Designing a minibinder against TabA

The target is the toxin-antitoxin biofilm protein TabA from Cardiobacterium.

Target sequence: MNIDNLHHIDPRRYSARINTALDWLRAQDFSILAAGCYDIDSGMRAERFGLTTRPREEITPEVHCDHIDIQYLISGIEDIACRLDDGTIAPSGAYDPSRDVAFYPQTLDGESLLHLQAGDFAILYPGEIHRPGCGTGNIVDKIVIKIRFDTL

Starting binder: QNLPPGTSLYKVDAKDDDGVWHSLAGYLDEETGEVELEMEDPNYTLDDLSDEDIQRAKDLVRETAELLRAQQ

This is the structural model for those sequences.
């Protein structure tokens, strides 16, 4: 997992697939782009949505097995609570392969916060437990890009 | 695929009467103000929420949409 700013990066940090996603973000006019789902290419899709941030305890932790997330803030302030999976934490439910998601208990110890502002993004790799949308009631407009991990 | 014209997407969380938190997608029709909800975890359906919980989630989607528009 890592964070960066979309408009002040060294593209040598990222694979070609990740740079494709970042280029797509830079090409958008967010005053015109509608909320919803976009197929960028085979194995890469984006979803634009709004949310109101909530206390960390109100957000169910999740993980992906087959995709990486690029979580980009168009506007607002958001924390993403992350927990390294060291093999000691059991999921609270079965893995759903159709959505590529599993959920974890509401109570996790040892979480780290990624603090994002408008123009920032986080990259979350398969196996990284996270709860996005953490905050004190901030209004967020964001894009999540999912990239098939086997295309990296 | 894009949503129907004039539809916006929101993500919200709702607690049911048993104290279980659920992640929901909210689809807001911008002209009518109507909200359709979808459970993100397929092990649950909207029947797992009371009518009051459903209405609160819809209200939260509308409130979020109003506040976002006010910031533009």
């Amino acid at each position: 997992m890592n964070i960066d700013n979309l408009h002040h990066i060294d593209p040598r940090r990222y694979s070609a697939r990740i740079n494709t996603a970042l280029d797509w973000l830079r090409a958008q006019d967010f005053s015109i782009l509608a909320a919803g789902c976009y197929d960028i290419d085979s194995g890469m899709r984006a979803e634009r949505f709004g949310l109101t941030t909530r206390p960390r305890e109100e957000i169910t932790p999740e993980v992906h097995c087959d995709h990486i997330d690029i979580q980009y803030l168009i506007s607002g302030i958001e924390d993403i609570a992350c927990r390294l999976d060291d093999g000691t934490i059991a999921p609270s439910g079965a893995y759903d392969p159709s959505r590529d998601v599993a959920f974890y208990p509401q109570t996790l110890d040892g979480e780290s916060l990624l603090h994002l502002q408008a123009g920032d993004f986080a990259i979350l790799y398969p196996g990284e437990i996270h709860r996005p949308g953490c905050g004190t009631g901030n209004i967020v407009d964001k894009i999540v890009i999912k990239i098939r991990f086997d295309t990296l | 695929q894009n949503l129907p014209p004039g539809t916006s997407l929101y993500k919200v969380d709702a607690k049911d009467d048993d104290g279980v938190w659920h992640s929901l997608a909210g689809y807001l029709d911008e002209e009518t103000g109507e909200v359709e909800l979808e459970m993100e975890d397929p092990n649950y359906t909207l029947d797992d929420l009371s009518d009051e919980d459903i209405q609160r989630a819809k209200d939260l989607v509308r409130e979020t949409a109003e506040l976002l528009r006010a910031q533009q």

Every structure here is predicted, and every outcome is computed from the modelled interface rather than measured.

Problem: Is the binder replacement L60E an upgrade?

Solution: Yes, a predicted upgrade. On the binder's helix, L60 only grazes target T52 and R54. Glutamate forms a salt bridge with R54, and pairing those charges probably outweighs the loss of a backbone hydrogen bond from binder M39 to target R99. L60E enters the working design, the best so far and the basis for each next step.

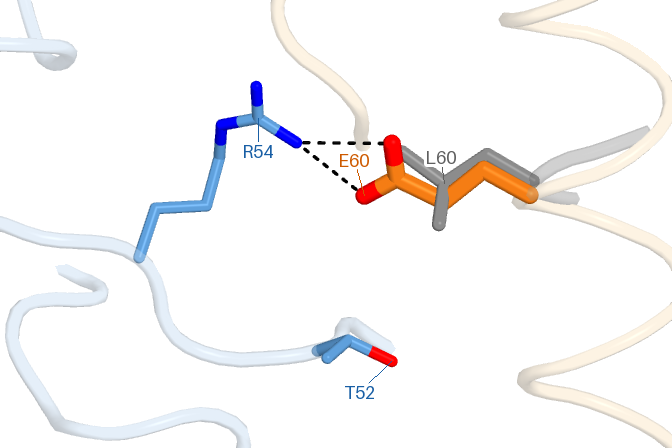
L60E beside target T52 and R54, with the old side chain gray, the new one orange and target residues blue. Each close-up shows one of several predicted models, with close polar atoms joined by dashes; the discussion ignores those that don't recur across predictions.

Problem: True or false: relative to the working design, N43H would favor binding.

Solution: False; predicted binding is about the same. Binder loop residue N43 has no lasting contact with the target, and histidine merely brushes target D96, apparently too lightly to matter. N43 stays.

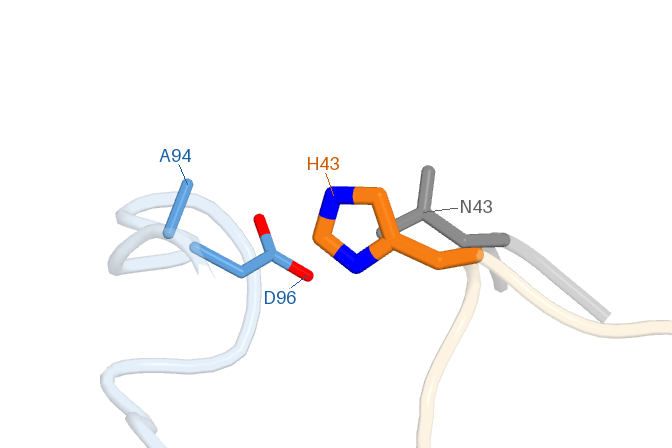
N43H near target A94 and D96.

Problem: Does L9F strengthen or weaken the complex?

Solution: It weakens the modelled complex. On the binder's first strand, either residue rests against target E47 and F49 and pairs its backbone with target G50. Elsewhere, binder E38 and M39 gain polar contacts with target R99, binder P42 loses touch with it, and binder E40 approaches the like-charged target E62. The ring may shift how the binder sits, though the local contacts do not explain the loss. We keep L9.

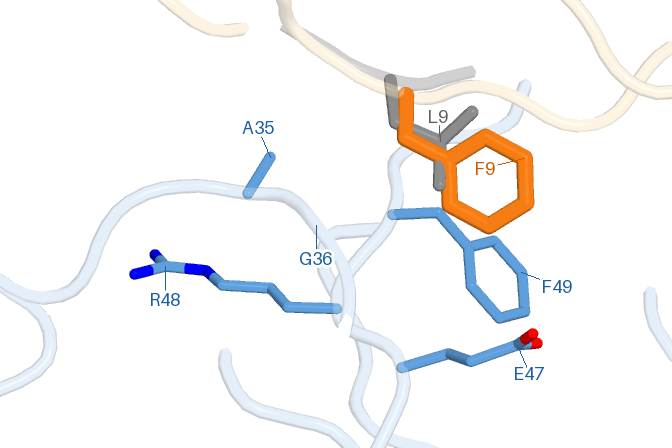
L9F among target A35, G36, E47, R48 and F49.

Problem: Gain, loss or no change from Y10F?

Solution: No real change is predicted. Either ring on the binder's first strand lies over target G50, which suggests that the tyrosine hydroxyl adds little. Y10 remains.

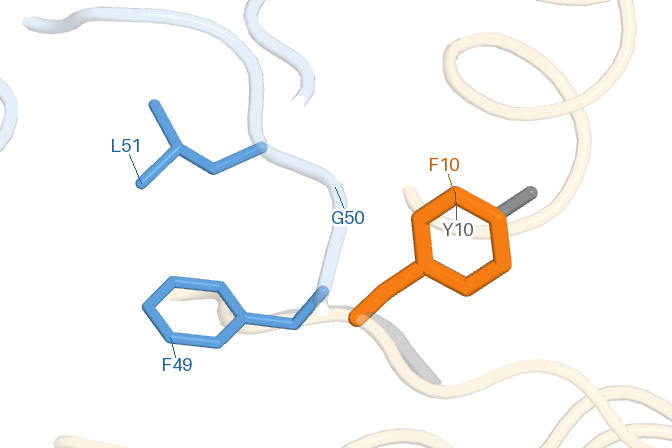
Y10F with target F49, G50 and L51.

Problem: Would L67Q hurt how this binder sticks to the target?

Solution: No, it is expected to have no real effect here. Leucine on the binder's helix leans against target I139, and so does glutamine, presumably through the nonpolar part of its side chain. The working design keeps L67 at this step.

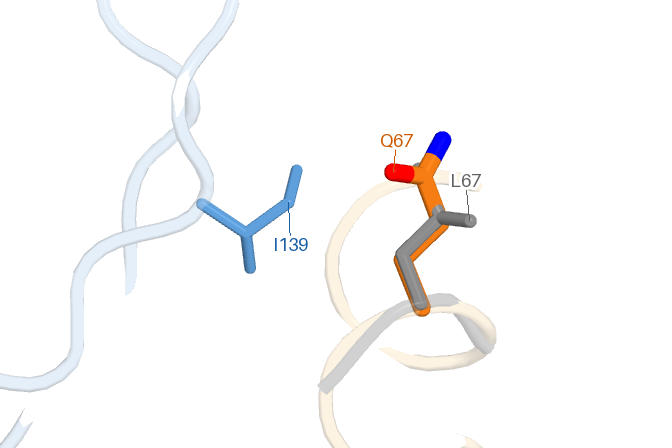
L67Q beside target I139.

Problem: Should we prioritize E40D when choosing which binders to make?

Solution: There is no particular reason to; computed binding is essentially unchanged. This binder loop residue hydrogen-bonds to target R99 through its backbone, and the bond survives shortening the side chain. E40 stays.

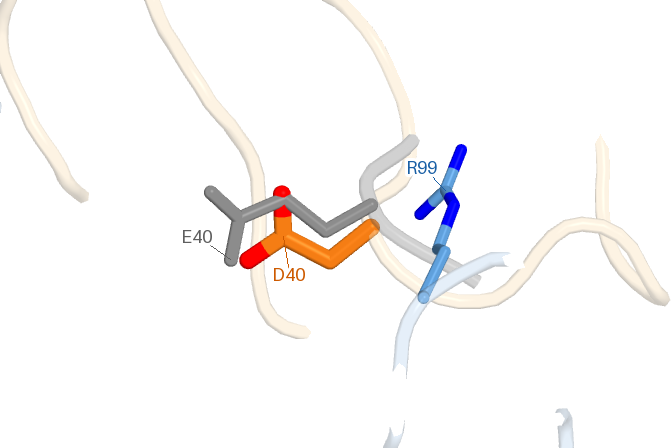
E40D beside target R99.

Problem: Is L9Y an upgrade?

Solution: No, a predicted downgrade. Tyrosine keeps leucine's contact with target F49 and its backbone pairing with G50, but leaves target E47 for A35 and G36. Together with L9F, this suggests that the site suits a compact, branched side chain better than an aromatic ring. L9 is retained.

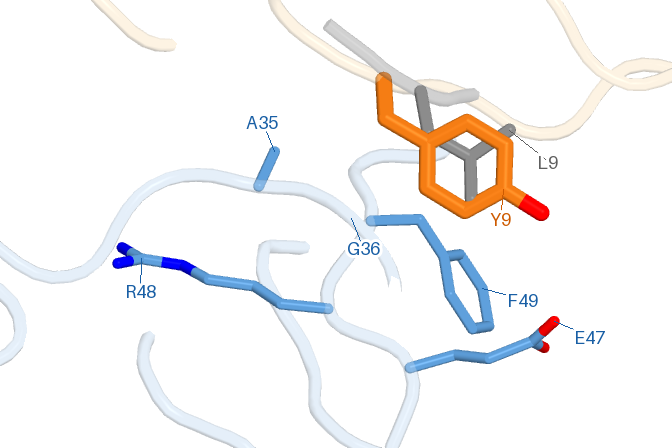
L9Y among target A35, G36, E47, R48 and F49.

Problem: True or false: E38M would favor binding to the target.

Solution: False; modelled binding is about level. E38, on the binder's third strand, forms a salt bridge with target R99 in the starting complex, but has no consistent partner in the working design. Methionine finds none either, so we leave E38 in place.

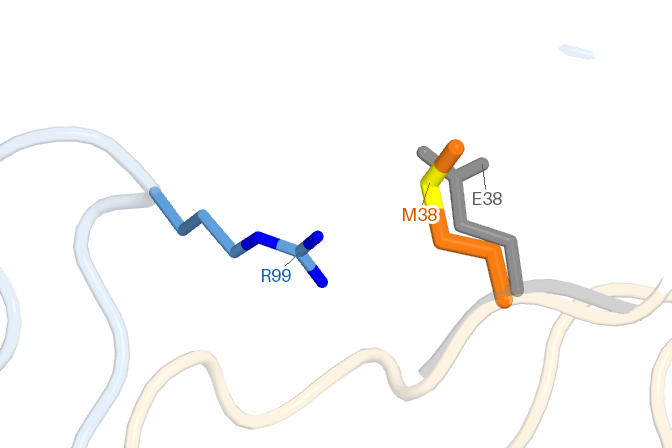
E38M near target R99.

Problem: Does Q1S+D17S strengthen or weaken the complex?

Solution: It is predicted to strengthen it. At the binder's tip, Q1 hardly reaches target C37, whereas S1 hydrogen-bonds to the backbone of target A35 and nestles against Y38. Binder N2 now lies along target C37, backbone bonded to backbone, and binder L68 gains contact with target D141. Binder loop position 17 has no stable contact before or after. A small serine plausibly lets the tip settle against the target's strand, although this step alone cannot separate the replacements. Both join the working design.

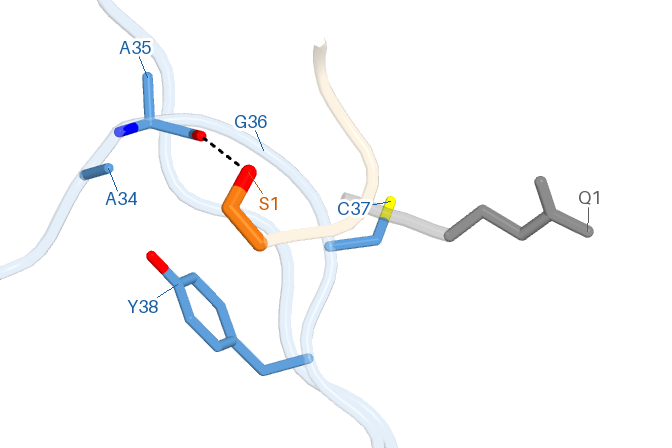
Q1S with target A34 through Y38, the old binder laid onto the new pose.

Problem: Gain, loss or no change from T64Y?

Solution: A large predicted loss. On the binder's helix, T64 fits against target L51 and hydrogen-bonds to T52. Tyrosine gives up both and only skims target I139, probably because it is too big for the space threonine fills. Binder W21 also loses target Q106. New contacts of binder L3 with target A35 and binder D41 with target R99 do not compensate. T64 stays.

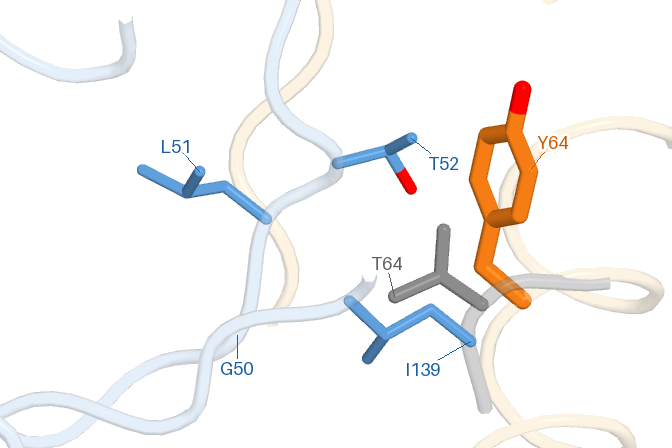
T64Y with target G50, L51, T52 and I139.

Problem: Would E40F hurt the binder's hold on the target?

Solution: No, little effect is predicted. Phenylalanine preserves the backbone bond to target R99 and adds contact with target F103. Meanwhile, binder K11 trades its salt bridge with target E47 for contact with L51, and binder L68 parts from target D141. These shifts may cancel out. We keep E40.

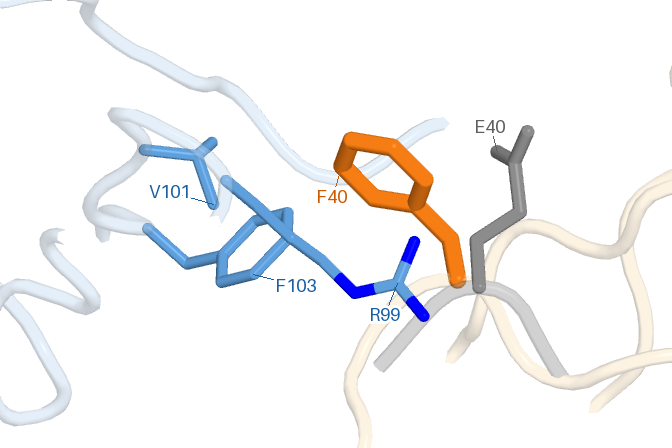
E40F with target R99, V101 and F103.

Problem: Should we prioritize N2E+W21F?

Solution: No, deprioritize it; predicted binding falls. Binder N2 touches target C37 and hydrogen-bonds to its backbone, while E2 holds no steady contact, and binder S1 lets go of target A35 and Y38. On the binder's second strand, W21 spans target R54, E58 and Q106, but the smaller phenylalanine reaches only E58. Binder D13 also loses target R54, and binder D41 nears the like-charged target D96. Either replacement could be responsible, and neither is kept.

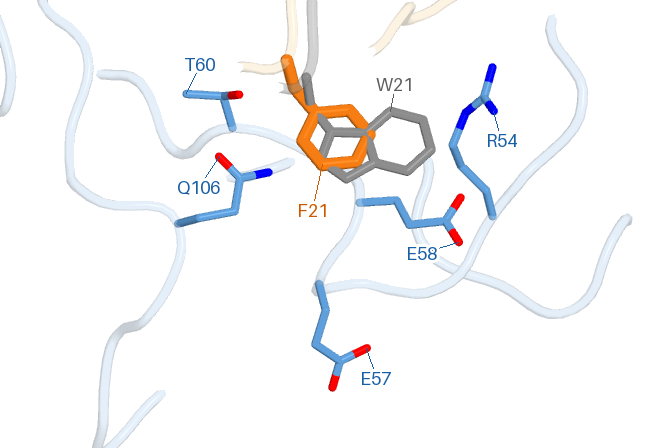
W21F with target R54, E57, E58, T60 and Q106.

Problem: Is L3Q+K11Q an upgrade?

Solution: No, the prediction is more of a sidegrade. Binder L3 rests on target G36, whereas Q3 hydrogen-bonds to the backbone of target A35 and C37. Binder S1, however, loses its contacts, and N2 its backbone pairing. On the binder's first strand, Q11 keeps target F49 and G50 but lacks lysine's salt bridge to E47. The new bonds may offset the lost ones. The working design is unchanged.

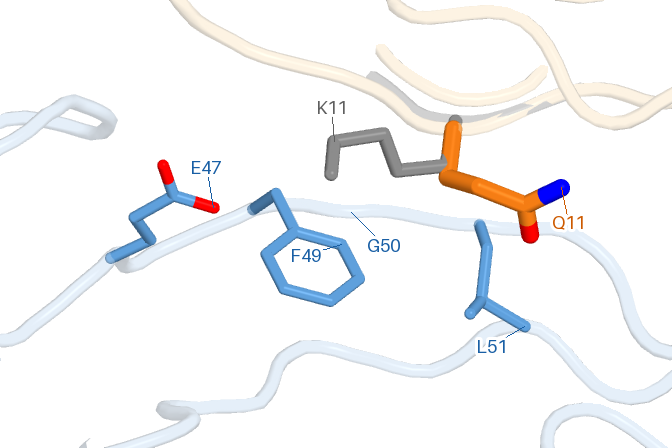
K11Q with target E47, F49, G50 and L51.

Problem: True or false: relative to the working design, S1Q would favor binding.

Solution: False; it is predicted to disfavor binding. Serine's hold on target A35 and Y38 gives way to a glancing touch on C37, and binder N2 loses its backbone pairing with target C37. Because binder S17 is still present, this reversal isolates position 1 and supports crediting Q1S for the earlier gain. S1 stays.

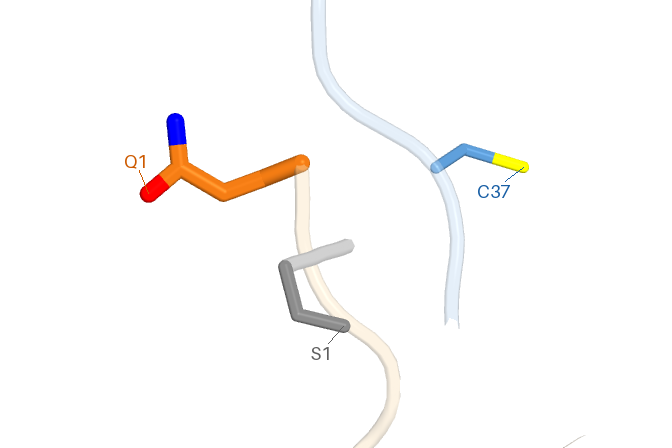
S1Q near target C37, the old binder laid onto the new pose.

Problem: With Q1S+D17S now in place, does L67Q strengthen or weaken the complex?

Solution: It strengthens the modelled complex. Both side chains again meet target I139, so the local contact does not explain the gain. The differences lie elsewhere: binder S1 moves its hydrogen bond from the backbone of target A35 to that of C37, binder N2 bonds to target D39, and binder L3 reaches target C37, while binder P42 leaves target R99. Since the same replacement was neutral earlier, its benefit may depend on the remodelled tip. L67Q joins the working design.

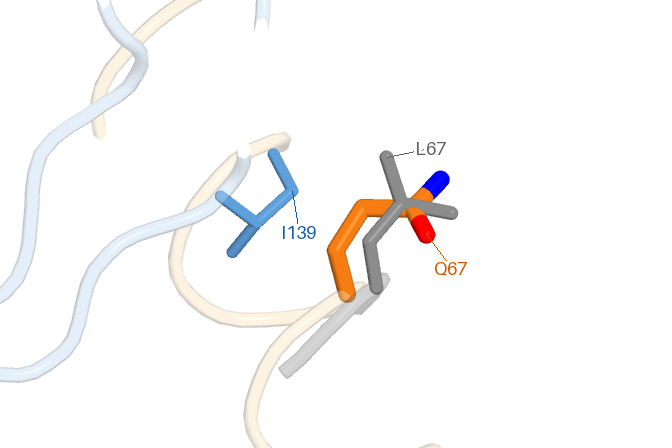
L67Q next to target I139.

Problem: Gain, loss or no change from E40L?

Solution: No appreciable change in computed binding. Like glutamate, aspartate and phenylalanine, leucine keeps the backbone bond to target R99, so the side chain seems to matter little here. E40 remains.

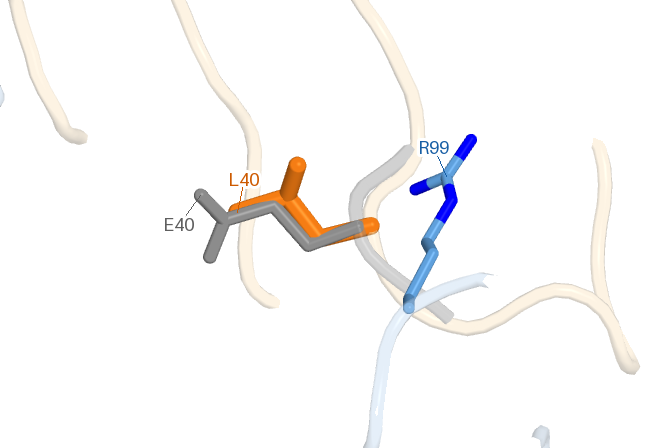
E40L beside target R99.

Problem: Would L3F+L9M hurt how this binder sticks to the target?

Solution: Yes, it is predicted to hurt. Binder F3 covers target G36 and C37 as leucine does, and binder M9 keeps target F49 and G50 but loses E47. The hydrogen bonds from binder S1 to target C37 and binder N2 to target D39 also disappear. A crowded tip, a poorer fit at position 9, or both could be the cause. Neither replacement is kept.

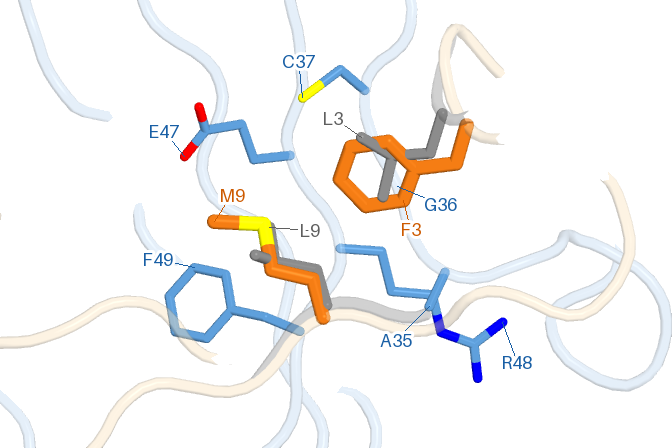
L3F+L9M with target A35, G36, C37, E47, R48 and F49.

The best design overall carries Q1S+D17S+L60E+L67Q. It is predicted to bind far better than the starting binder, and its interface is modelled with confidence.

Final binder: SNLPPGTSLYKVDAKDSDGVWHSLAGYLDEETGEVELEMEDPNYTLDDLSDEDIQRAKDEVRETAEQLRAQQ

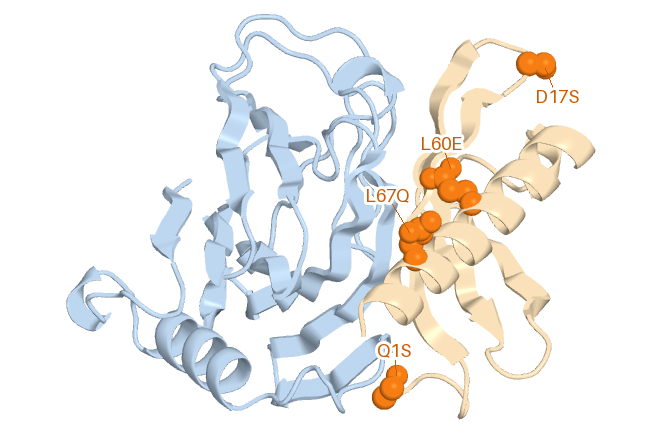
The whole final complex, with the target pale blue, the binder pale orange and the side chains that differ from the start as orange spheres.

What, then, does TabA want from a binder? At the binder's tip, the predictions favor a small polar S1, followed by N2 and L3, lying along target G36 through D39. On the first strand, they favor binder L9 and K11 pairing their backbones with target G50 and laying their side chains against target E47 and F49, with either tyrosine or phenylalanine between them. The broad ring of binder W21, against target E58 and Q106, looks worth keeping, although it is never tested alone.

On the binder's helix, the predictions favor an acidic E60 facing target R54, a small hydrogen-bonding T64 against target L51 and T52, and, with Q1S+D17S present, Q67 beside target I139. Binder positions 38, 40 and 43 tolerate the replacements tried, with position 40 holding target R99 through its backbone. The predictions argue against glutamine at binder position 1, aromatic rings at 9, the pairs N2E+W21F and L3F+L9M, and above all a bulky tyrosine at 64.